# Design review: a 72-residue minibinder against an anti-sigma F factor antagonist

The surface in play is a strand at the start of the target's chain, together with the loop and helix faces beside it. The target is the anti-sigma F factor antagonist from Eubacteriales, a protein that helps switch on sigma F during spore formation. The binder lays its own first strand alongside the target's strand and packs two helices against the helical side.

Everything here is computed, not measured: each effect is read from how a structure prediction model scores the interface. Whether any of these designs binds in reality is unknown.

Target sequence: MELDLEIRQDTLIVRPQGELDLGVADLLRHTLEDYLNRYNVRHLVLNLSRVTFIDSSCLGVILGRYKRLAREGGKVSLVGLQPHVHRICELSGLFQVMGEYSTEEEAIARAG

Starting design: QIRVRLRLHPRPRTLEEILKILARILRFLRALSRGNGNGSDERLDLLLEIDEAGARRDVREERRRRRLRRRR

Here is the predicted structure of the unmutated complex.
Amino acid sequence: MELDLEIRQDTLIVRPQGELDLGVADLLRHTLEDYLNRYNVRHLVLNLSRVTFIDSSCLGVILGRYKRLAREGGKVSLVGLQPHVHRICELSGLFQVMGEYSTEEEAIARAG
Amino acid sequence: QIRVRLRLHPRPRTLEEILKILARILRFLRALSRGNGNGSDERLDLLLEIDEAGARRDVREERRRRRLRRRR
């Protein structure tokens, strides 16, 4: 699984590619935590447009990062969800706490 | 502005670790199959339990690595 990360001021943009499952969940959490520790991140933008599968282990990683950011007034945005990924996010209740957008630019503009 | 590309490889896990992870995943899947009448709060709580269990594994592993480094 490949992971492209970009820091723009207080926004961390993360672009995974492939499958986000229990096999990578611990590594994904560690990587996100490392960047949240090193930079003053207020907005995590997850561009999942190249993600073909996600399970509850990685949904948990995403929600845990939301909980951490929300304590300081930050937020998480989801971008480019493929239909089956969108469905599991909807069923899990993630949209109650984070927004979804078609593009990174839309997500960043709403945070600003 | 900083841009980094990483490749994440799955790591091997013990059978015990796999079974604990799967048990929490099954609880989440059962919450999905009982229908959405209970609302999403239960499902969000189960997702947080899954993440918190992973975070505890990370802390224990870091403590183990620190102990091994000190013995050298």
């Amino acid at each position: 699984m490949e992971l492209d990360l970009e820091i723009r001021q207080d926004t961390l943009i993360v672009r995974p590619q492939g499958e986000l499952d229990l096999g990578v969940a611990d590594l994904l959490r560690h990587t996100l935590e490392d960047y949240l520790n090193r930079y003053n991140v207020r907005h995590l933008v997850l561009n999942l447009s190249r993600v073909t599968f996600i399970d509850s282990s990685c949904l948990g990683v995403i929600l845990g990062r939301y909980k951490r950011l929300a304590r300081e007034g930050g937020k998480v945005s989801l971008v480019g969800l493929q239909p089956h990924v969108h469905r599991i996010c909807e069923l899990s209740g993630l949209f109650q706490v984070m927004g979804e957008y078609s593009t990174e630019e839309e997500a960043i503009a709403r945070a600003g | 502005q900083i841009r980094v590309r990483l490749r994440l490889h799955p790591r091997p896990r013990t059978l015990e670790e796999i079974l604990k992870i799967l048990a929490r995943i099954l609880r989440f899947l059962r919450a999905l199959s009982r229908g959405n009448g209970n609302g999403s709060d239960e499902r969000l709580d189960l997702l947080l339990e899954i993440d918190e269990a992973g975070a505890r594994r990370d802390v224990r592993e870091e403590r183990r690595r620190r102990r091994l480094r000190r013995r050298r």

In the starting model, binder residues I2, V4, L6 and L8 form backbone hydrogen bonds with target I7, L5, L3 and M1. Charged binder side chains face target D4, D26, R29, R65 and K67, while F28, L44, L47 and L48 supply much of the helical packing. Each mutant below is compared with the running best, which changes only when a mutant outperforms it.

## 1. F28→Y/S40→M/L47→V

All three swaps fall in the binder's helices. F28 packs on target S56 and S92, S40 hydrogen-bonds to target Q96, and L47 sits among target S56, L59, G60 and L63.

The mutant underperforms the running best by a wide margin in silico, so the starting design stands. The model no longer places the binder with confidence, which leaves no new contacts to read. Valine is smaller than leucine and may fill the space around L59 and L63 less well, but the three swaps cannot be separated.

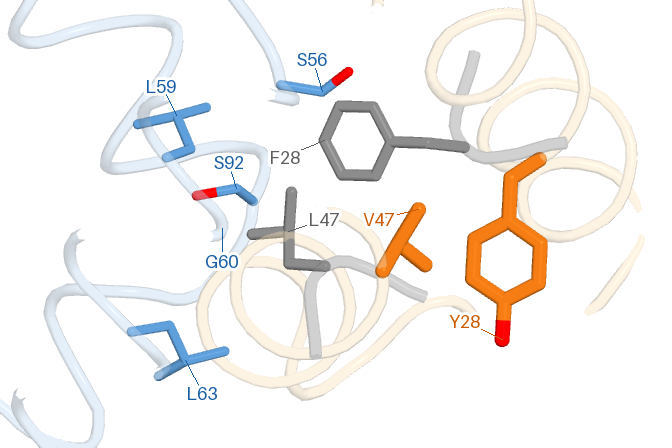
Close-up of L47→V and F28→Y laid onto the earlier design's pose, with the old side chains gray, the new ones orange and target residues S56, L59, G60, L63 and S92 blue. These views use one predicted model apiece and draw its polar contacts as dashes; the text goes by what most predictions agree on, which may be fewer bonds.

## 2. R3→A/D51→S

R3, on the binder's first strand, forms a salt bridge with target D4 and packs on target E6, though it also lies near the like-charged target R15. D51, on the second helix, forms salt bridges with target R29 and R65 and packs on target G60.

This mutant also underperforms by a wide margin in silico, and the running best is unchanged. Its pose is too uncertain to show what A3 or S51 touches. Both swaps remove a charge that faces an opposite charge on the target, a plausible cause, though the pair does not say which loss matters more.

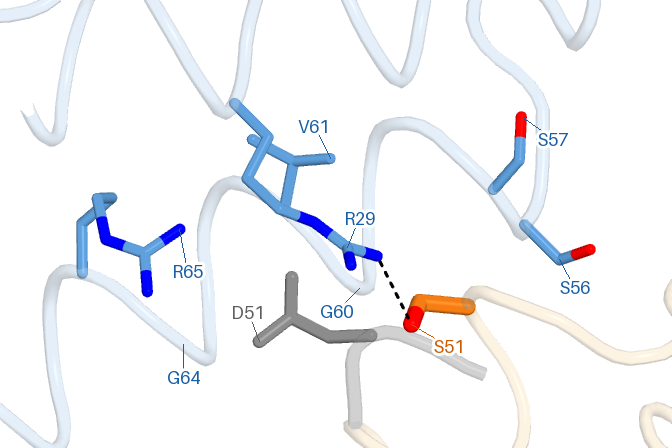
Close-up of D51→S with target residues R29, S56, S57, G60, V61, G64 and R65.

## 3. I2→R/R13→Y

I2 shares backbone hydrogen bonds with target I7 and packs on target I7 and Y39. R13, in the loop after the first strand, uses its side chain to hydrogen-bond to the backbone of target L22 and forms a salt bridge with target D26.

The mutant outperforms the starting design in silico and becomes the running best, carrying both swaps forward. R2 keeps the backbone pairing and the packing on Y39, and adds a hydrogen bond to Y39. Y13 keeps its bond to the L22 backbone and now packs on L22, in place of the salt bridge with D26. The likely gain is that both new side chains combine polar contact with packing, but their shares are not isolated.

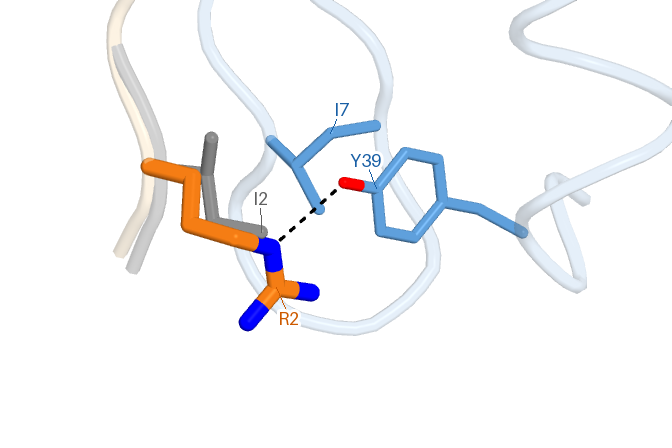
Close-up of I2→R with target residues I7 and Y39.

## 4. F28→L

F28 is changed alone here. In the running best its ring still rests on target S56 and S92, from the binder's first helix.

The mutant underperforms by a wide margin in silico, and F28 stays. L28 keeps only a faint contact with S56 and loses S92, while P10 picks up packing on target V24. Leucine is smaller than phenylalanine and has no aromatic ring, so it probably cannot cover both serines. With no other swap present, the predicted loss belongs to this position.

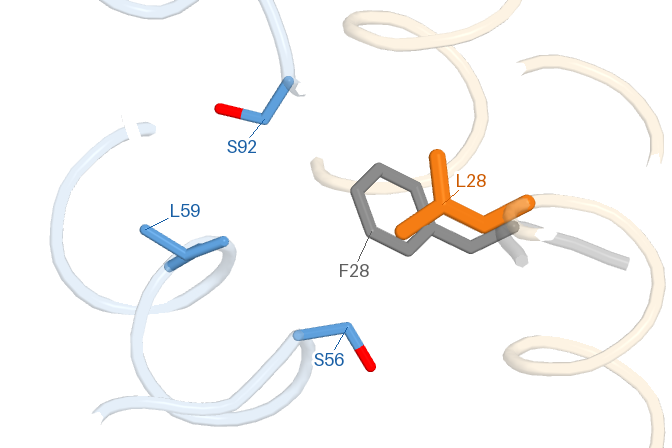
Close-up of F28→L with target residues S56, L59 and S92.

## 5. L8→F/R63→P

L8 ends the binder's pairing strand, with backbone hydrogen bonds to target M1 and packing on target M1, L27 and L28. R63, far along the second helix, has no steady contact with the target.

In silico the mutant falls far short of the running best, which is kept. F8 packs only on L27, and its backbone bonds to M1 are gone. Nearby, R3 loses its packing on target D4, R7 its salt bridge with target E2, and P10 its packing on target G23. The larger ring may crowd the end of the strand; proline, which disrupts helices, could also contribute at position 63.

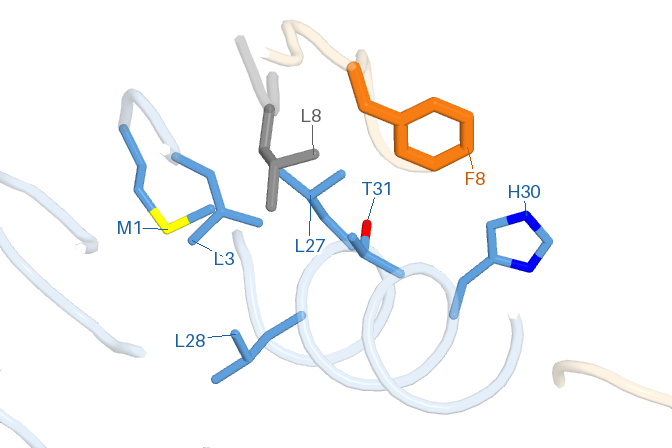
Close-up of L8→F with target residues M1, L3, L27, L28, H30 and T31.

## 6. Q1→L/R43→K/L47→E

Q1 packs on target R8. R43 hydrogen-bonds through its side chain to the backbone of target L91 and packs on target L91 and S92. L47 is again the leucine set among target S56, L59, G60 and L63.

The mutant underperforms by a wide margin in silico, and none of its swaps is carried forward. The model finds no placement it trusts, so the new side chains have no contacts to report. Glutamate would put a negative charge where leucine packs against L59 and L63, a reasonable suspect, though the other two swaps remain possible contributors.

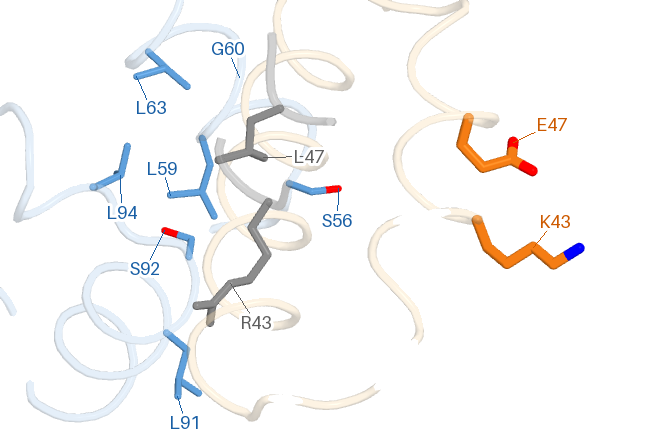
Close-up of L47→E and R43→K laid onto the earlier design's pose, with target residues S56, L59, G60, L63, L91, S92 and L94.

## 7. L6→M/H9→Q/R11→N

L6 pairs through its backbone with target L3 and packs on target L5. H9 makes only slight contact with target L27. R11, in the loop, pairs through its backbone with target G23 and forms a salt bridge with target D26.

The mutant underperforms in silico, by less than the widest losses above, and the running best holds. M6 keeps the pairing and packs on L3, L5 and T31, and Q9 touches L27 as lightly as H9 did. N11 loses both of R11's bonds and keeps only faint contacts. Losing a positive charge opposite D26 is the likeliest cause, but the three swaps came together.

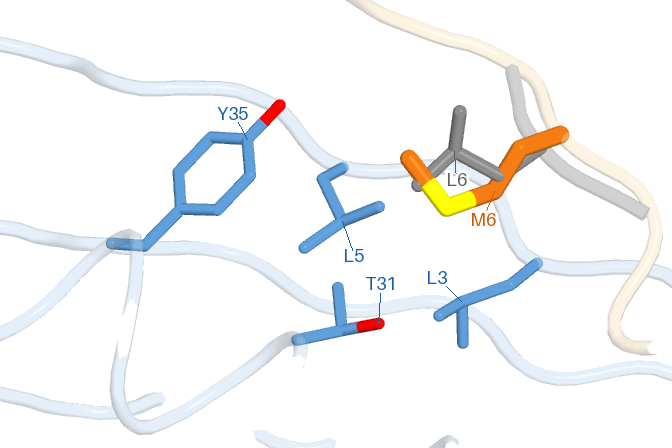
Close-up of L6→M with target residues L3, L5, T31 and Y35.

## 8. D58→E

D58, on the second helix, has a mixed position: it forms a salt bridge with target R29 but lies close to the like-charged target D26.

In silico the mutant performs on a par with the running best, so D58 is retained for now. E58 packs on target H30 instead, giving up the salt bridge and the nearby repulsion together. Those two changes may roughly cancel, which would suit a swap that keeps the charge and adds only length.

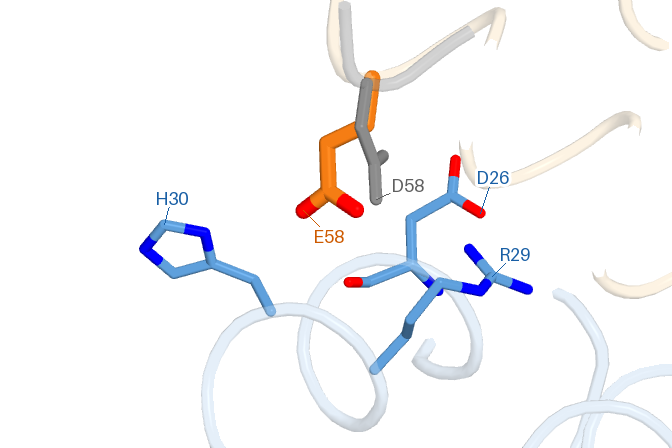
Close-up of D58→E with target residues D26, R29 and H30.

## 9. R11→H

R11 is now changed alone, from the same starting contacts: backbone hydrogen bonds with target G23 and a salt bridge with target D26.

The mutant underperforms in silico, and R11 stays. H11 keeps the backbone pairing with G23 but not the salt bridge. Histidine is often uncharged near neutral pH, so it is a weaker partner for D26 than arginine, which probably explains the loss.

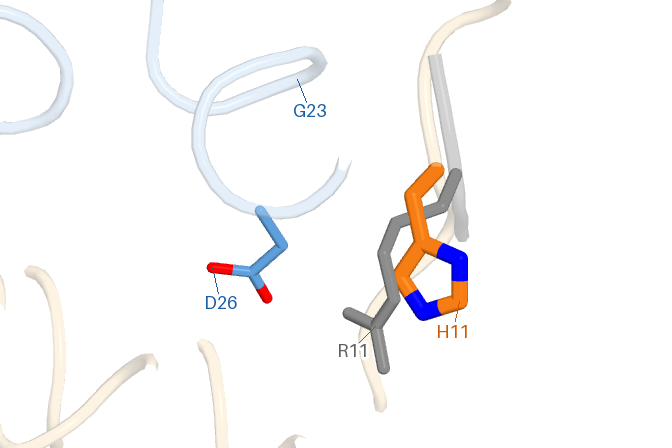
Close-up of R11→H with target residues G23 and D26.

## 10. I21→W

I21, on the binder's first helix, packs on target L22. The swap puts a much larger aromatic side chain in its place.

The mutant underperforms by a wide margin in silico, leaving the running best as it was. W21 still packs on L22, and P10 even gains packing on target V24, so the listed contacts do not account for the drop. Tryptophan's bulk may be hard to accommodate here, but that is only a guess from size.

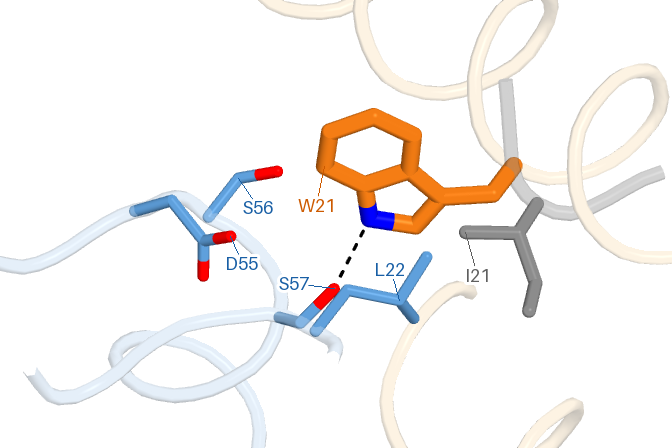
Close-up of I21→W with target residues L22, D55, S56 and S57.

## 11. Q1→S/S40→I/D58→E

Q1 packs on target R8, S40 hydrogen-bonds to target Q96, and D58 has the same salt bridge with target R29 and the same nearby repulsion from target D26.

The mutant outperforms in silico and becomes the running best, with all three swaps carried forward. S1 hydrogen-bonds to target E6 and packs on E6 and R8. I40 trades its hydrogen bond for packing on Q96, and E58 both packs on and hydrogen-bonds to target H30. Since D58→E alone changes little, the gain probably depends on S1, I40 or both; small, polar S1 suits charged E6.

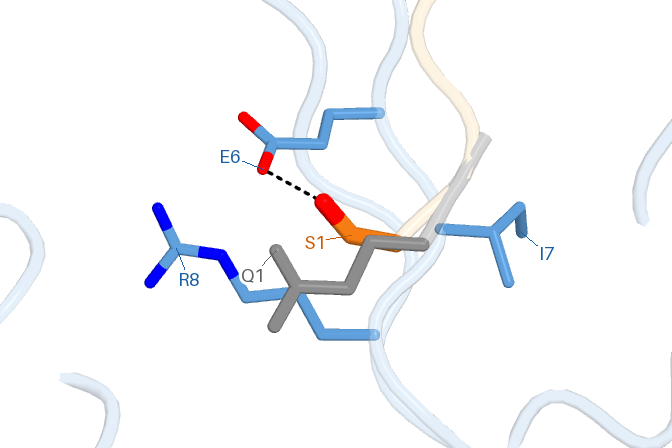
Close-up of Q1→S with target residues E6, I7 and R8.

## 12. V4→K/Y13→N

V4 pairs through its backbone with target L5. Y13 hydrogen-bonds through its side chain to the backbone of target L22, packs on L22, and also hydrogen-bonds to target D26.

The mutant underperforms in silico, so V4 and Y13 remain. K4 keeps the backbone pairing, but N13 is left with a slight touch on L22. E58 leaves target H30 for a salt bridge with R29 and an unfavorable approach to D26, and I50 loses its packing on target S56. Asparagine's smaller, non-aromatic side chain may simply offer less at position 13, though K4 cannot be ruled out.

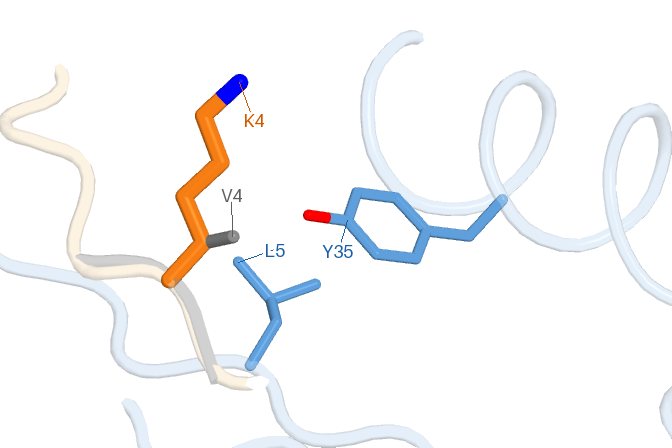
Close-up of V4→K with target residues L5 and Y35.

## 13. D51→Y

D51 is tested alone this time. It bridges target R29 and R65 and packs on target G60.

The mutant underperforms by a wide margin in silico, and D51 is kept. The predicted placement is too unsure for Y51's contacts to be described. Tyrosine brings a bulky ring and no negative charge to a site facing two arginines, a likely reason for the loss.

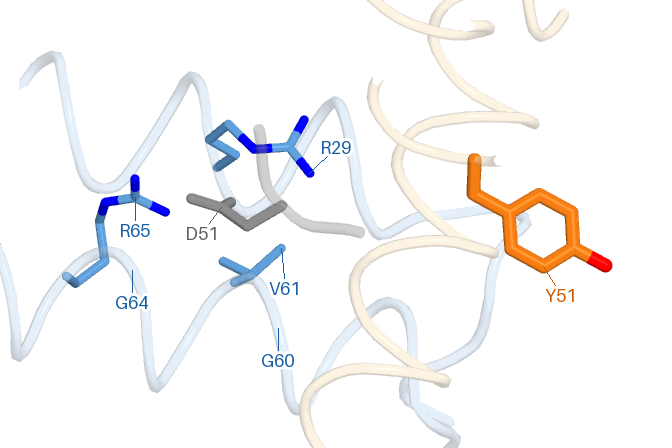
Close-up of D51→Y laid onto the earlier design's pose, with target residues R29, G60, V61, G64 and R65.

## 14. R3→W/Y13→N/L47→H

R3 forms a salt bridge with target D4 and packs on D4 and E6, with target R15 as a like-charged neighbor. Y13 contacts target L22 and D26, and L47 packs on target S56, L59, G60 and L63.

In silico the mutant trails the running best by a wide margin, and all three original residues stay. No dependable pose emerges, so the new contacts are unknown. Tryptophan lacks the positive charge that pairs with D4, and histidine is more polar than the leucine it replaces; either could contribute, and neither is isolated.

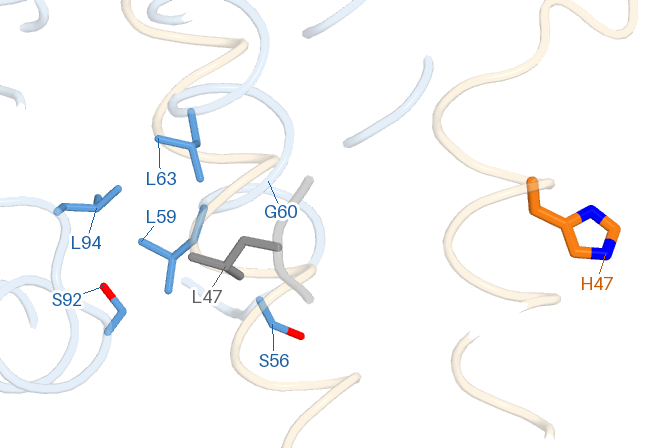
Close-up of L47→H laid onto the earlier design's pose, with target residues S56, L59, G60, L63, S92 and L94.

## 15. F28→M/L48→A

F28 packs on target S56 and S92. L48, on the second helix, packs on target L63 and the target's K67 side chain.

The mutant underperforms in silico, and the running best does not change. M28 still packs on both serines, whereas A48 only grazes L63 and K67, and neighboring L47 loses its packing on L63. Alanine's small size probably leaves L63 less covered, although the loss of the ring at position 28 may matter too.

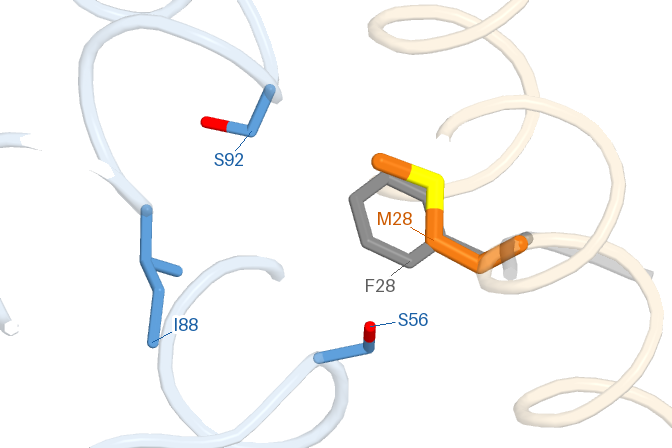
Close-up of F28→M with target residues S56, I88 and S92.

## 16. R5→H

R5, on the binder's first strand, forms a salt bridge with target D4, a residue that R3 also engages.

The mutant outperforms in silico and becomes the running best. H5 packs on target E2 and hydrogen-bonds through its side chain to the backbone of target L3. R7 gains packing on E2, and P10 moves from target G23 to L27. In exchange, L8 loses its packing on target M1, and R11 its backbone pairing with G23. With R3 still bridging D4, histidine's polar ring may be worth more here than a second arginine.

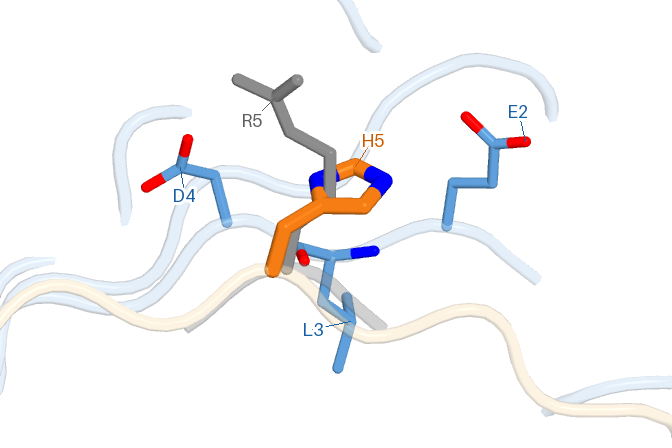
Close-up of R5→H with target residues E2, L3 and D4.

This mutant is the overall best. It carries Q1→S, I2→R, R5→H, R13→Y, S40→I and D58→E, and it outperforms the starting design by a wide margin in silico, with a confidently predicted interface.

Final design: SRRVHLRLHPRPYTLEEILKILARILRFLRALSRGNGNGIDERLDLLLEIDEAGARREVREERRRRRLRRRR

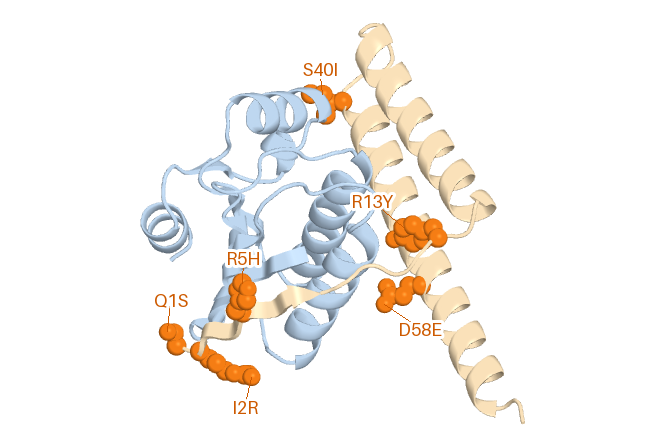
The whole final complex, with the target pale blue, the binder pale orange and the side chains that differ from the start shown as orange spheres.

## What this target wants from a binder

The predictions favor a binder strand that pairs with target residues M1 to I7 and carries polar or charged side chains suited to its neighbors. Arginine at position 2 reaches Y39, and histidine at position 5 has the clearest support, having been tested alone. Keeping arginine at position 3, opposite D4, looks prudent, but its replacements always came with other swaps. Serine at position 1 and tyrosine at position 13 also arrived in company, so their individual value is less certain.

On the helices, the predictions favor phenylalanine at position 28, against S56 and S92: leucine alone costs a great deal, and tyrosine and methionine appear only in losing combinations. They favor a negative charge at position 51, facing R29 and R65, where tyrosine alone fails badly. Leucine at position 47 is the cautious choice among S56, L59, G60 and L63, since valine, glutamate and histidine all sit in mutants that fall far behind, though never alone. Leucine at position 48 has similar but thinner support.

The predictions advise against tryptophan at position 21, even though its contact with L22 survives. Arginine at position 11 did better than histidine when tested alone, but it makes no steady contact in the final model, so that preference may need rechecking. At position 58, aspartate and glutamate look interchangeable on their own.